Researcher: The surface this nanobody covers is mostly helical, with loops at its edges, and belongs to a carrier domain-containing protein from an FCB group bacterium.

The target sequence is MATGTWEKLRMLVSKQFSIHQRHIKPDTNIYADLGADELDILNLSIRVEETFNIHIPNEKLATLRGRAEGIVALIATLSCEQRPARTLGTLNSQGK

The starting nanobody is EVQLVESGGGLVQAGGSLRLSCVASGIIDWLSINAWYRQPPGNERDWVATIHRQKGNIADSVKGRFTVSRDNAKNTLYLQMNSLEPEDTATYYCWDVDQRIWGQGTLVTVSS

A model of the two together, with the target as the first chain:
Amino acid sequence: MATGTWEKLRMLVSKQFSIHQRHIKPDTNIYADLGADELDILNLSIRVEETFNIHIPNEKLATLRGRAEGIVALIATLSCEQRPARTLGTLNSQGK
Amino acid sequence: EVQLVESGGGLVQAGGSLRLSCVASGIIDWLSINAWYRQPPGNERDWVATIHRQKGNIADSVKGRFTVSRDNAKNTLYLQMNSLEPEDTATYYCWDVDQRIWGQGTLVTVSS
Repeated sequence: MATGTWEKLRMLVSKQFSIHQRHIKPDTNIYADLGADELDILNLSIRVEETFNIHIPNEKLATLRGRAEGIVALIATLSCEQRPARTLGTLNSQGK
Repeated sequence: EVQLVESGGGLVQAGGSLRLSCVASGIIDWLSINAWYRQPPGNERDWVATIHRQKGNIADSVKGRFTVSRDNAKNTLYLQMNSLEPEDTATYYCWDVDQRIWGQGTLVTVSS
């Protein structure tokens, strides 16, 4: 049963910045607290797009410089907006 | 295992308002990510709103008329629908993103 959205984001950030997942909290700022530069933000965006099967519009990239909770909200919104409901629930509506 | 139950649907005249509720039988905590979808008659389910903690997002088609909120103490998700139009007629579903569980739906009928 799948790793949740938060856990997946923590794993991506942990790998990208070589820090333990337990140090990544909802109010962690990827840019200010983890010392990300613009290449780090771009690389993170690519890995997020791949992991969650979404497209992050350029005007939304600034969200990745902010708090982790905002990134989770963006991922969730894009996932819902960009995927037809038939692909979300038909195979997993019974909790699988 | 989480179960989701929607309520608050009914018949309403155009221009009216309605508040839908979705009660969770499991834990909705600050990490939970929930959404509202709607399925108009004869069509597929369409995304309406997403909420994570206190941050909600609304589909462009209903932005300005619908808002989403939740009350963690009551394990309840809300969809406030204002300025309703016949095109809003649909069965409304709540969805838990990570548990991948649909509620059973509540019917909203907006008469002209």

Modeller: Every structure and effect on binding here is a prediction, presumably a sensible one, and none is measured. Numbering runs sequentially along each chain, without an antibody scheme. Changes are always in the binder, and the residues they touch are the target's. Each design is compared with the reference, the best so far, initially the starting nanobody.

Researcher: Arg100 in CDR3 has no steady target contact. True or false: p.Arg100Asp weakens predicted binding.

Modeller: True. The design has no reliable pose. The contacts don't explain why, though reversing a charge can matter at a distance.

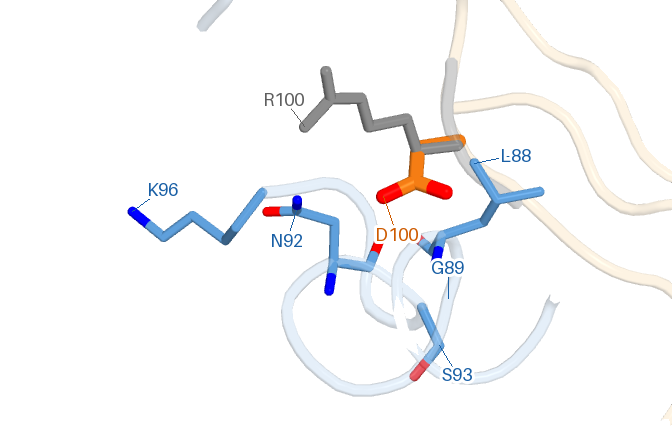
The change p.Arg100Asp, overlaid on the reference pose near target Leu88, Gly89 and Lys96, with the old side chain gray, the new one orange and target residues blue. Each close-up shows one of several predicted models, with close polar atoms joined by dashes; the description keeps to bonds found in a majority of the models.

Researcher: Arg53 in CDR2 lies against target Pro26 and forms a salt bridge with Glu69. So if I introduce p.Arg53Phe, does predicted binding go down?

Modeller: Yes, it drops, and the binder's placement becomes uncertain. Phenylalanine cannot form the salt bridge, and in these surroundings apparently nothing compensates.

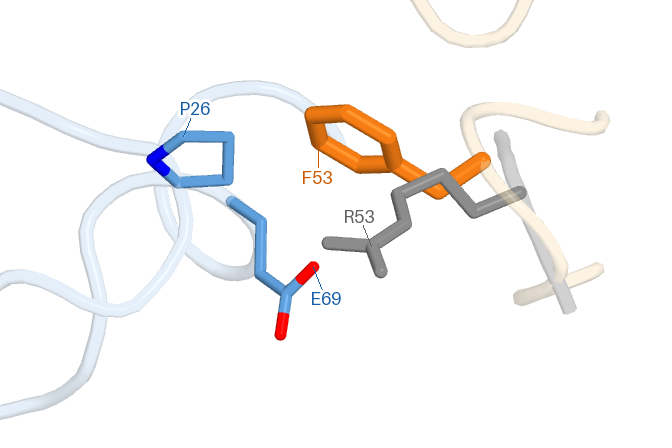
The change p.Arg53Phe beside target Pro26 and Glu69.

Researcher: Ile33 in CDR1 contacts target Thr5, Val72 and Ala76, while Lys55 grazes Glu69. Asp98 touches Gly4 and hydrogen-bonds to Thr5. Does p.Ile33Val/p.Lys55Val/p.Asp98Glu/p.Arg100Asp favour binding or disfavour it?

Modeller: The prediction disfavours it, with no trustworthy pose. Glutamate may be too long for the Thr5 bonds, but the design also includes p.Arg100Asp, already unfavourable alone.

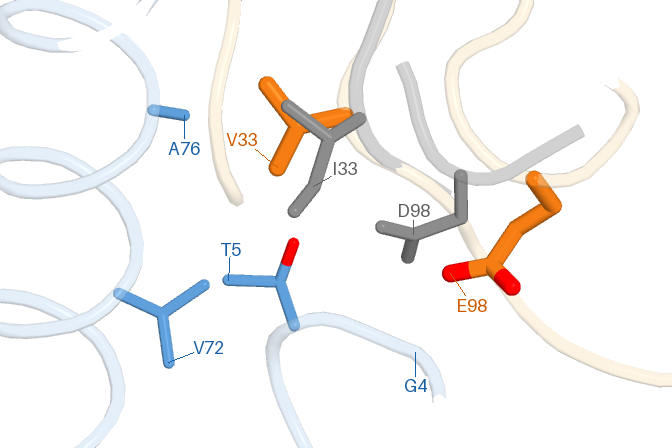
The changes p.Ile33Val/p.Asp98Glu, overlaid on the reference pose near target Gly4, Thr5, Val72 and Ala76.

Researcher: In CDR1, Trp30 rests on target Pro26 and Leu31 on Trp6, while Asp98 still holds Thr5. True or false: p.Trp30Ser/p.Leu31Asp/p.Asp98Ile/p.Arg100Asp makes a weaker binder in the model.

Modeller: True, and no clear pose emerges. Two hydrophobic side chains and a hydrogen-bonding one go together, so the cause can't be singled out.

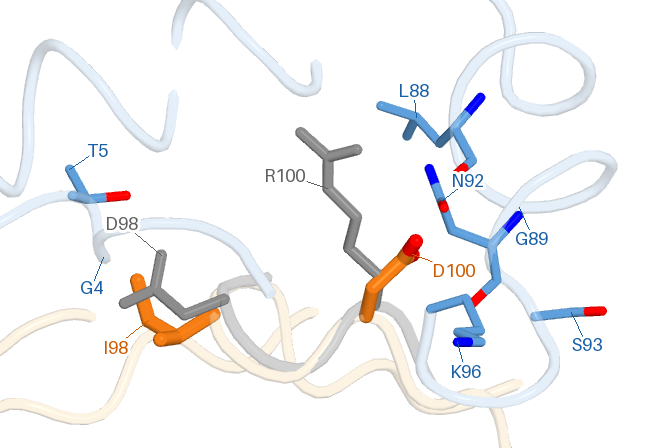
The changes p.Asp98Ile/p.Arg100Asp, overlaid on the reference pose near target Gly4, Thr5, Leu88 and Gly89.

Researcher: His52 in CDR2 hydrogen-bonds to target Trp6 and touches Val72 and Ala73. Val97 only brushes Thr5 and Cys80, and Ile33 and Arg53 have their starting contacts. If I introduce p.Ile33Val/p.His52Ala/p.Arg53Phe/p.Val97Asp, does predicted binding fall?

Modeller: No, it rises greatly, and this becomes the reference. Phe53 lies against target Trp6, Pro26, Glu69 and Val72, Ala52 keeps Val72 and Ala73, and Val33 makes only faint contact. Asp97 takes over the hydrogen bonds to Thr5, including its backbone. Binder Ser32 meets Trp6 as Trp30 and Leu31 let go. Since Phe53 alone is unfavourable, shrinking residue 52 may make room for its ring, though no change is isolated.

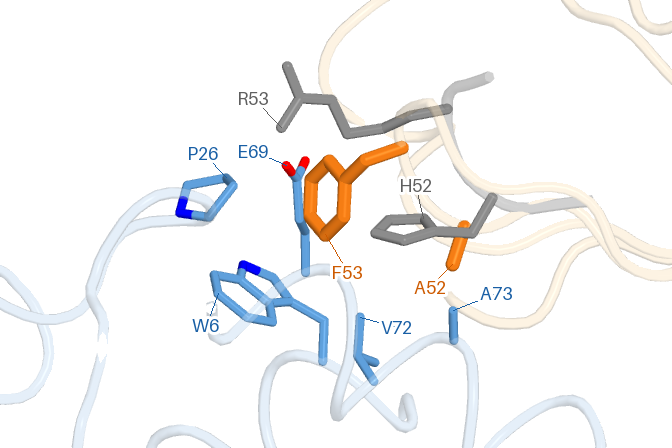
The changes p.His52Ala/p.Arg53Phe among target Trp6, Pro26, Glu69, Val72 and Ala73.

Researcher: With Phe53 on that patch around target Trp6 and Asp97 bonded to Thr5, does p.Phe53Leu/p.Asp97Asn favour binding or disfavour it?

Modeller: It strongly disfavours predicted binding, leaving no dependable pose. Leucine lacks the flat ring, and asparagine swaps a charged hydrogen-bond acceptor for a neutral amide. Either could matter.

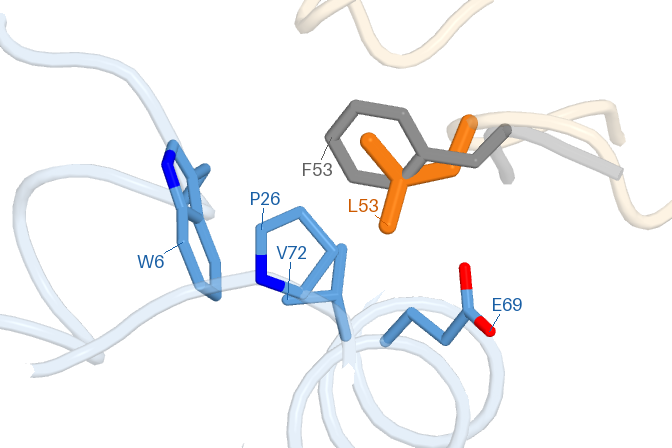
The change p.Phe53Leu near target Trp6, Pro26, Glu69 and Val72.

Researcher: Asp98 now just skims target Thr3 and Gly4, and Arg100 hydrogen-bonds to the Leu88 backbone. True or false: p.Asp98Gln/p.Arg100Gln weakens modelled binding.

Modeller: False; it barely shifts, and the reference stays. Both glutamines touch the target only lightly. Binder Glu44 loses its salt bridge to Arg86, while binder Gly103 gains a backbone hydrogen bond to Asn92. These edge contacts seem exchangeable.

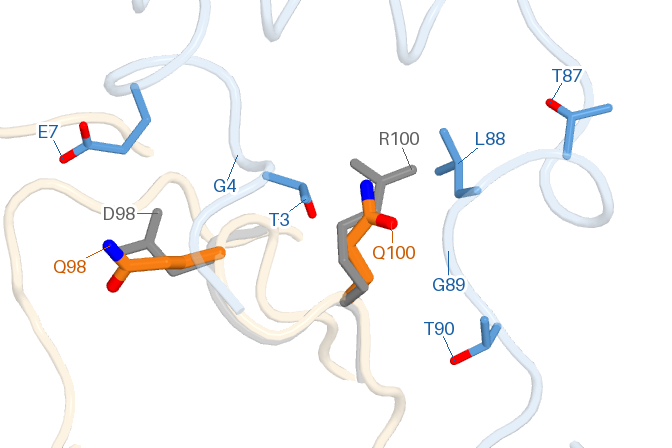
The changes p.Asp98Gln/p.Arg100Gln near target Thr3, Gly4, Leu88, Gly89 and Thr90.

Researcher: Thr50 in CDR2 sits on target Ala76, and Gln54 has no lasting contact. Asp97 and Arg100 bond to Thr5 and Leu88. So with p.Thr50Asp/p.Gln54Glu/p.Asp97Asn/p.Arg100Tyr, does predicted binding go down?

Modeller: Yes, steeply, and the pose is unresolved. Burying a charge against alanine is probably costly, and the Asp97 carboxylate is gone again, but the effects can't be separated.

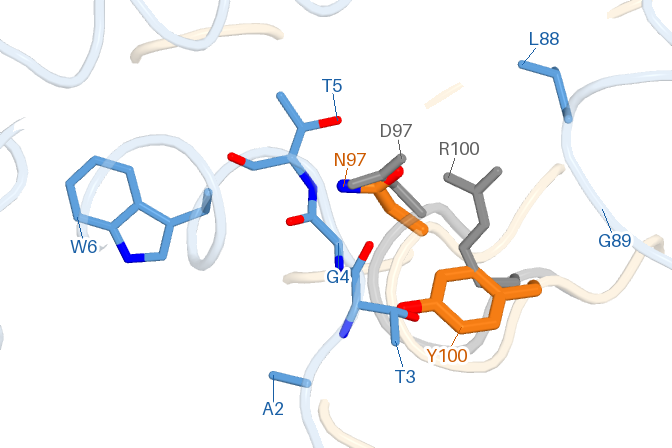
The changes p.Asp97Asn/p.Arg100Tyr, overlaid on the reference pose near target Gly4, Thr5, Leu88 and Gly89.

Researcher: Trp95 in CDR3 leans on target Leu88, and Asp98 skims Thr3 and Gly4. Does p.Trp95Asn/p.Asp98Leu help binding or hinder it?

Modeller: It hinders it, by prediction. The binder shifts, with Leu98 reaching target Ala2 and Gly4 and Asn95 finding no steady partner. Contacts with target Ala85, Arg86 and Leu88 go, suggesting the large indole supports that side of the interface.

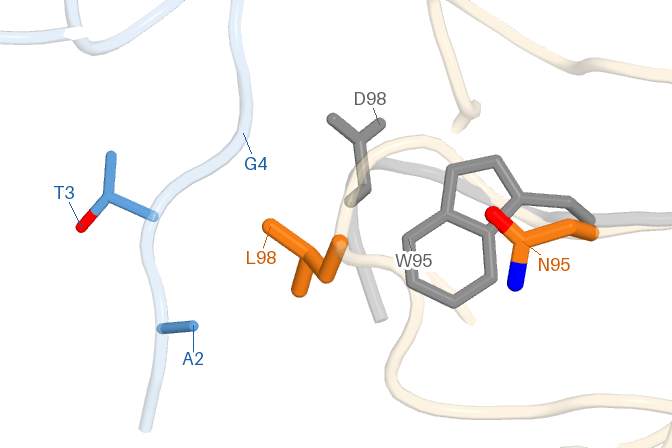
The changes p.Trp95Asn/p.Asp98Leu, with the old binder overlaid on the new pose, near target Ala2, Thr3 and Gly4.

Researcher: Asn57 in CDR2 touches target Thr77 and hydrogen-bonds to it. True or false: p.Asn57Met lowers predicted affinity.

Modeller: True. Methionine keeps the contact without the hydrogen bond, and binder Thr50 comes off Ala76. This lone change suggests that Thr77 prefers a polar partner here.

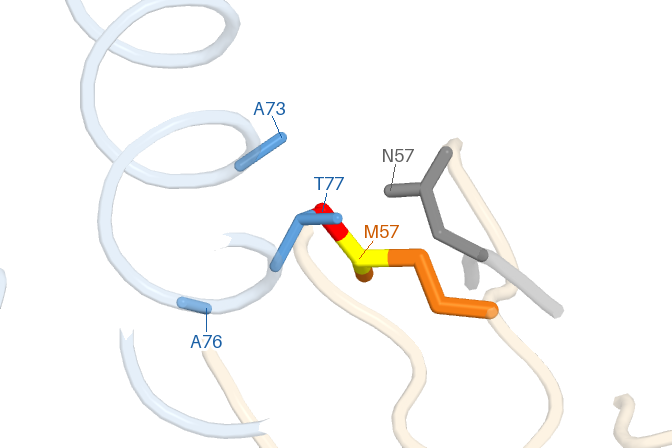
The change p.Asn57Met near target Ala73, Ala76 and Thr77.

Researcher: Lys55 now lies along target Gly70 and Ala73. Phe53 covers the Trp6 patch, Asn57 bonds to Thr77 and Trp95 meets Leu88. If I introduce p.Phe53Val/p.Lys55Ser/p.Asn57Gln/p.Trp95Arg, does modelled binding decline?

Modeller: Yes, sharply, with no credible placement. Four contacting residues change at once, two of them aromatic, so lost hydrophobic packing is a plausible cause.

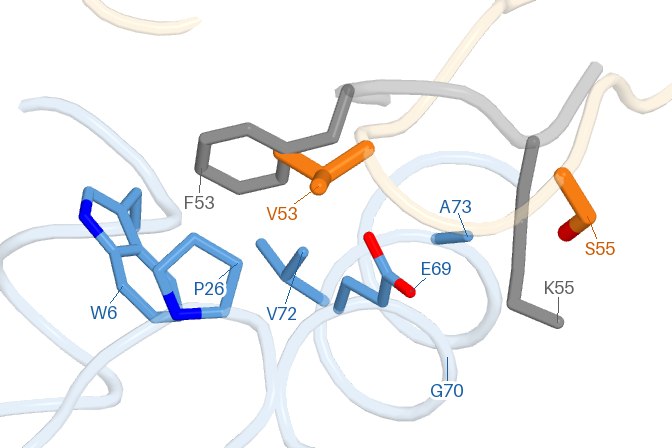
The changes p.Phe53Val/p.Lys55Ser, overlaid on the reference pose near target Trp6, Pro26, Gly70 and Ala73.

Researcher: Ser32 and Phe53 both touch target Trp6, Ala52 fits against Val72 and Ala73, and Ala35 makes no steady contact. Does p.Ser32Val/p.Ala35Gly/p.Ala52Tyr/p.Phe53Trp favour binding or disfavour it?

Modeller: The model disfavours it heavily and settles on no pose. Enlarging both 52 and 53 may overcrowd the space against the helix, though the other changes could contribute.

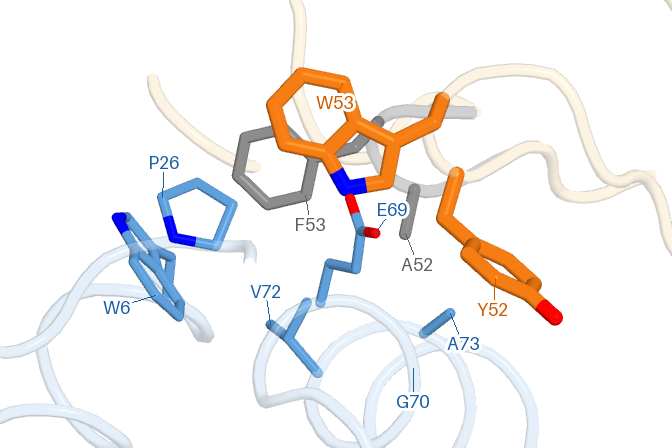
The changes p.Ala52Tyr/p.Phe53Trp near target Trp6, Pro26, Val72 and Ala73.

Researcher: Again Phe53 covers the target's Trp6 patch and Arg100 bonds to Leu88. True or false: p.Phe53Pro/p.Arg100Gln makes a weaker predicted binder.

Modeller: False; it is about the same, and the reference stands. Pro53 has no steady contact, but the binder moves. Gln100 meets target Ala2 and Gly4, and binder Tyr37 and Thr50 gain contacts with Cys80. The new pose may compensate, so the ring is not indispensable in every arrangement.

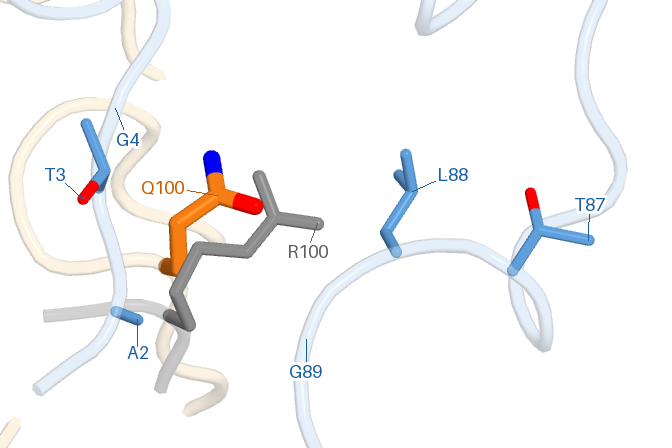
The change p.Arg100Gln near target Ala2, Gly4, Leu88 and Gly89.

Researcher: Lys55 rests on target Gly70 and Ala73, and Arg100 has its Leu88 bond. So if I introduce p.Lys55Val/p.Arg100Asp, does predicted binding go down?

Modeller: No, it goes up, giving a new reference. Val55 touches Glu69 as well as Gly70 and Ala73, while Asp100 has no steady partner. A compact hydrophobic side chain plausibly suits this flat stretch of helix, though credit can't be divided. Both changes appear in unfavourable designs on the starting sequence, so context seems to matter.

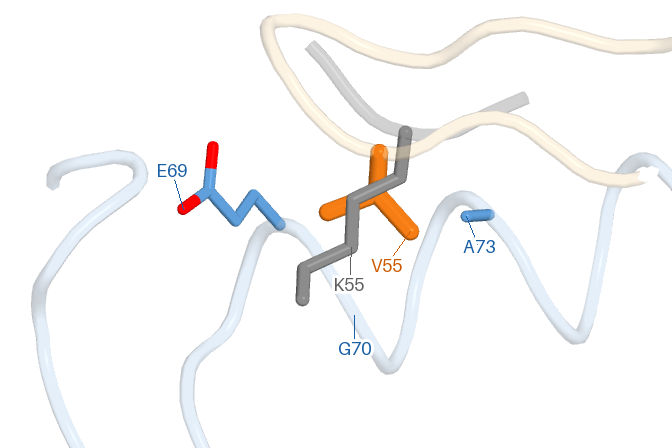
The change p.Lys55Val against target Glu69, Gly70 and Ala73.

Researcher: Ser32 in CDR1 touches target Trp6. Does p.Ser32Lys favour binding or disfavour it?

Modeller: It favours predicted binding and is carried forward. Lys32 still contacts Trp6, and binder Tyr37 regains a contact with Leu88. The longer chain may cover the indole better. Target Glu7 is nearby, but no salt bridge is predicted.

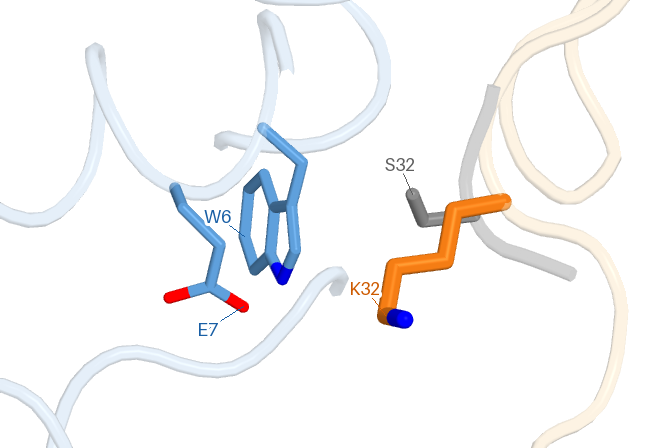
The change p.Ser32Lys beside target Trp6 and Glu7.

Researcher: Ala52 meets target Val72 and Ala73, Trp95 meets Leu88, Asp97 bonds to Thr5, and Ile101 has no steady contact. True or false: p.Ala52Ile/p.Trp95Arg/p.Asp97Gln/p.Ile101Ser weakens computed binding.

Modeller: True, by a lot. The pose shifts, and Ile52 keeps the same partners, but Arg95 and Ser101 have none. Gln97 bonds to the target's Ala76 backbone, leaving Thr5 to binder Asp98. Losing both the indole and the Asp97 anchor probably unsettles CDR3.

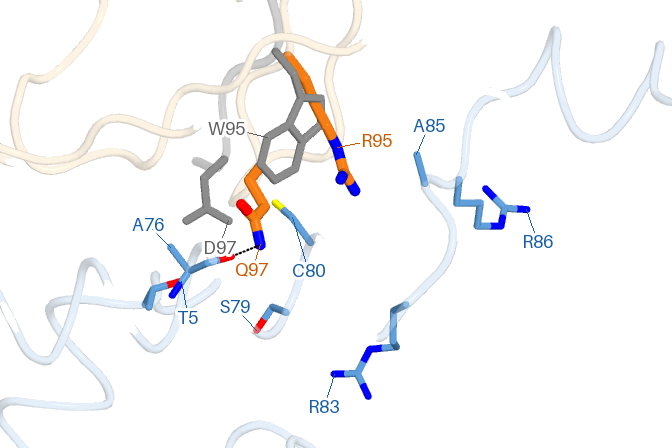
The changes p.Trp95Arg/p.Asp97Gln near target Thr5, Ala76, Cys80 and Ala85.

Researcher: Trp95 is on target Leu88, and Ile101 is still unpartnered. With p.Trp95Asn/p.Ile101Tyr, does predicted binding drop?

Modeller: Yes, substantially. Neither new residue holds a target contact, the binder shifts, and its Asp100 and Trp102 lose hydrogen bonds to the Gly89 and Leu88 backbone. This again points to Trp95, although it never changes alone.

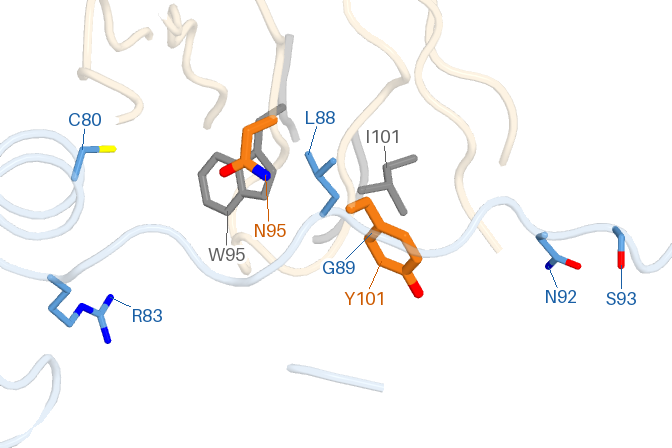
The changes p.Trp95Asn/p.Ile101Tyr near target Cys80, Leu88 and Gly89.

Researcher: Val33 only grazes target Val72 and Ala76. Does p.Val33Phe favour binding or disfavour it?

Modeller: It strongly disfavours it in the prediction. Phe33 reaches target Thr5, Ala76 and Cys80, but binder Thr50 trades its packing on Ala76 and Thr77 for a Thr77 hydrogen bond and a Cys80 contact. The ring probably crowds the interface, so more contact need not mean a better fit.

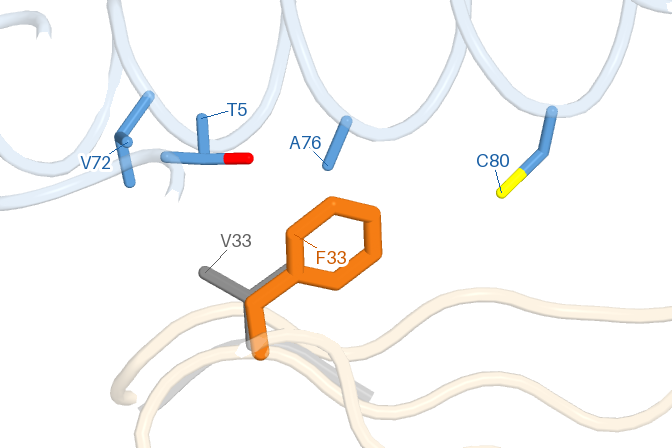
The change p.Val33Phe among target Thr5, Val72, Ala76 and Cys80.

Researcher: Which design is best overall?

Modeller: The one carrying p.Ser32Lys/p.Ile33Val/p.His52Ala/p.Arg53Phe/p.Lys55Val/p.Val97Asp/p.Arg100Asp. It is predicted to bind far better than the start, with a confidently modelled interface.

Its sequence is EVQLVESGGGLVQAGGSLRLSCVASGIIDWLKVNAWYRQPPGNERDWVATIAFQVGNIADSVKGRFTVSRDNAKNTLYLQMNSLEPEDTATYYCWDDDQDIWGQGTLVTVSS

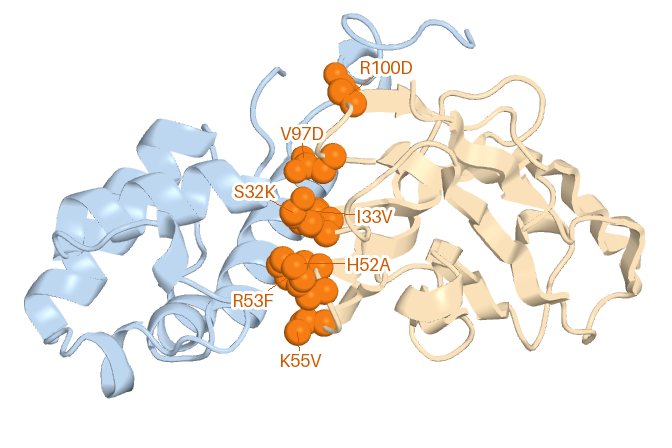
The final complex, with the target pale blue, the binder pale orange and the side chains that differ from the start as orange spheres.

Researcher: What does this target want from a binder?

Modeller: The predictions favour close, largely hydrophobic cover of target Trp6 and the helix face from Glu69 to Glu81. In the binder, that means Phe53 and Lys32 against Trp6, compact Ala52 and Val55 against the helix, and a small side chain at 33. Thr50 and framework Trp47 and Tyr37 continue along the helix, and Trp95 and Trp102 cover target Leu88. The favoured polar anchors are binder Asp97 on target Thr5 and binder Asn57 on Thr77. Binder positions 98 and 100 are more tolerant, depending on context.

The predictions argue against a bulky ring at 33 and against giving up the Asn57 hydrogen bond. Less certainly, because these changes come in groups, they argue against replacing Trp95 or Asp97, putting a charge at 50, or enlarging 52 and 53 together.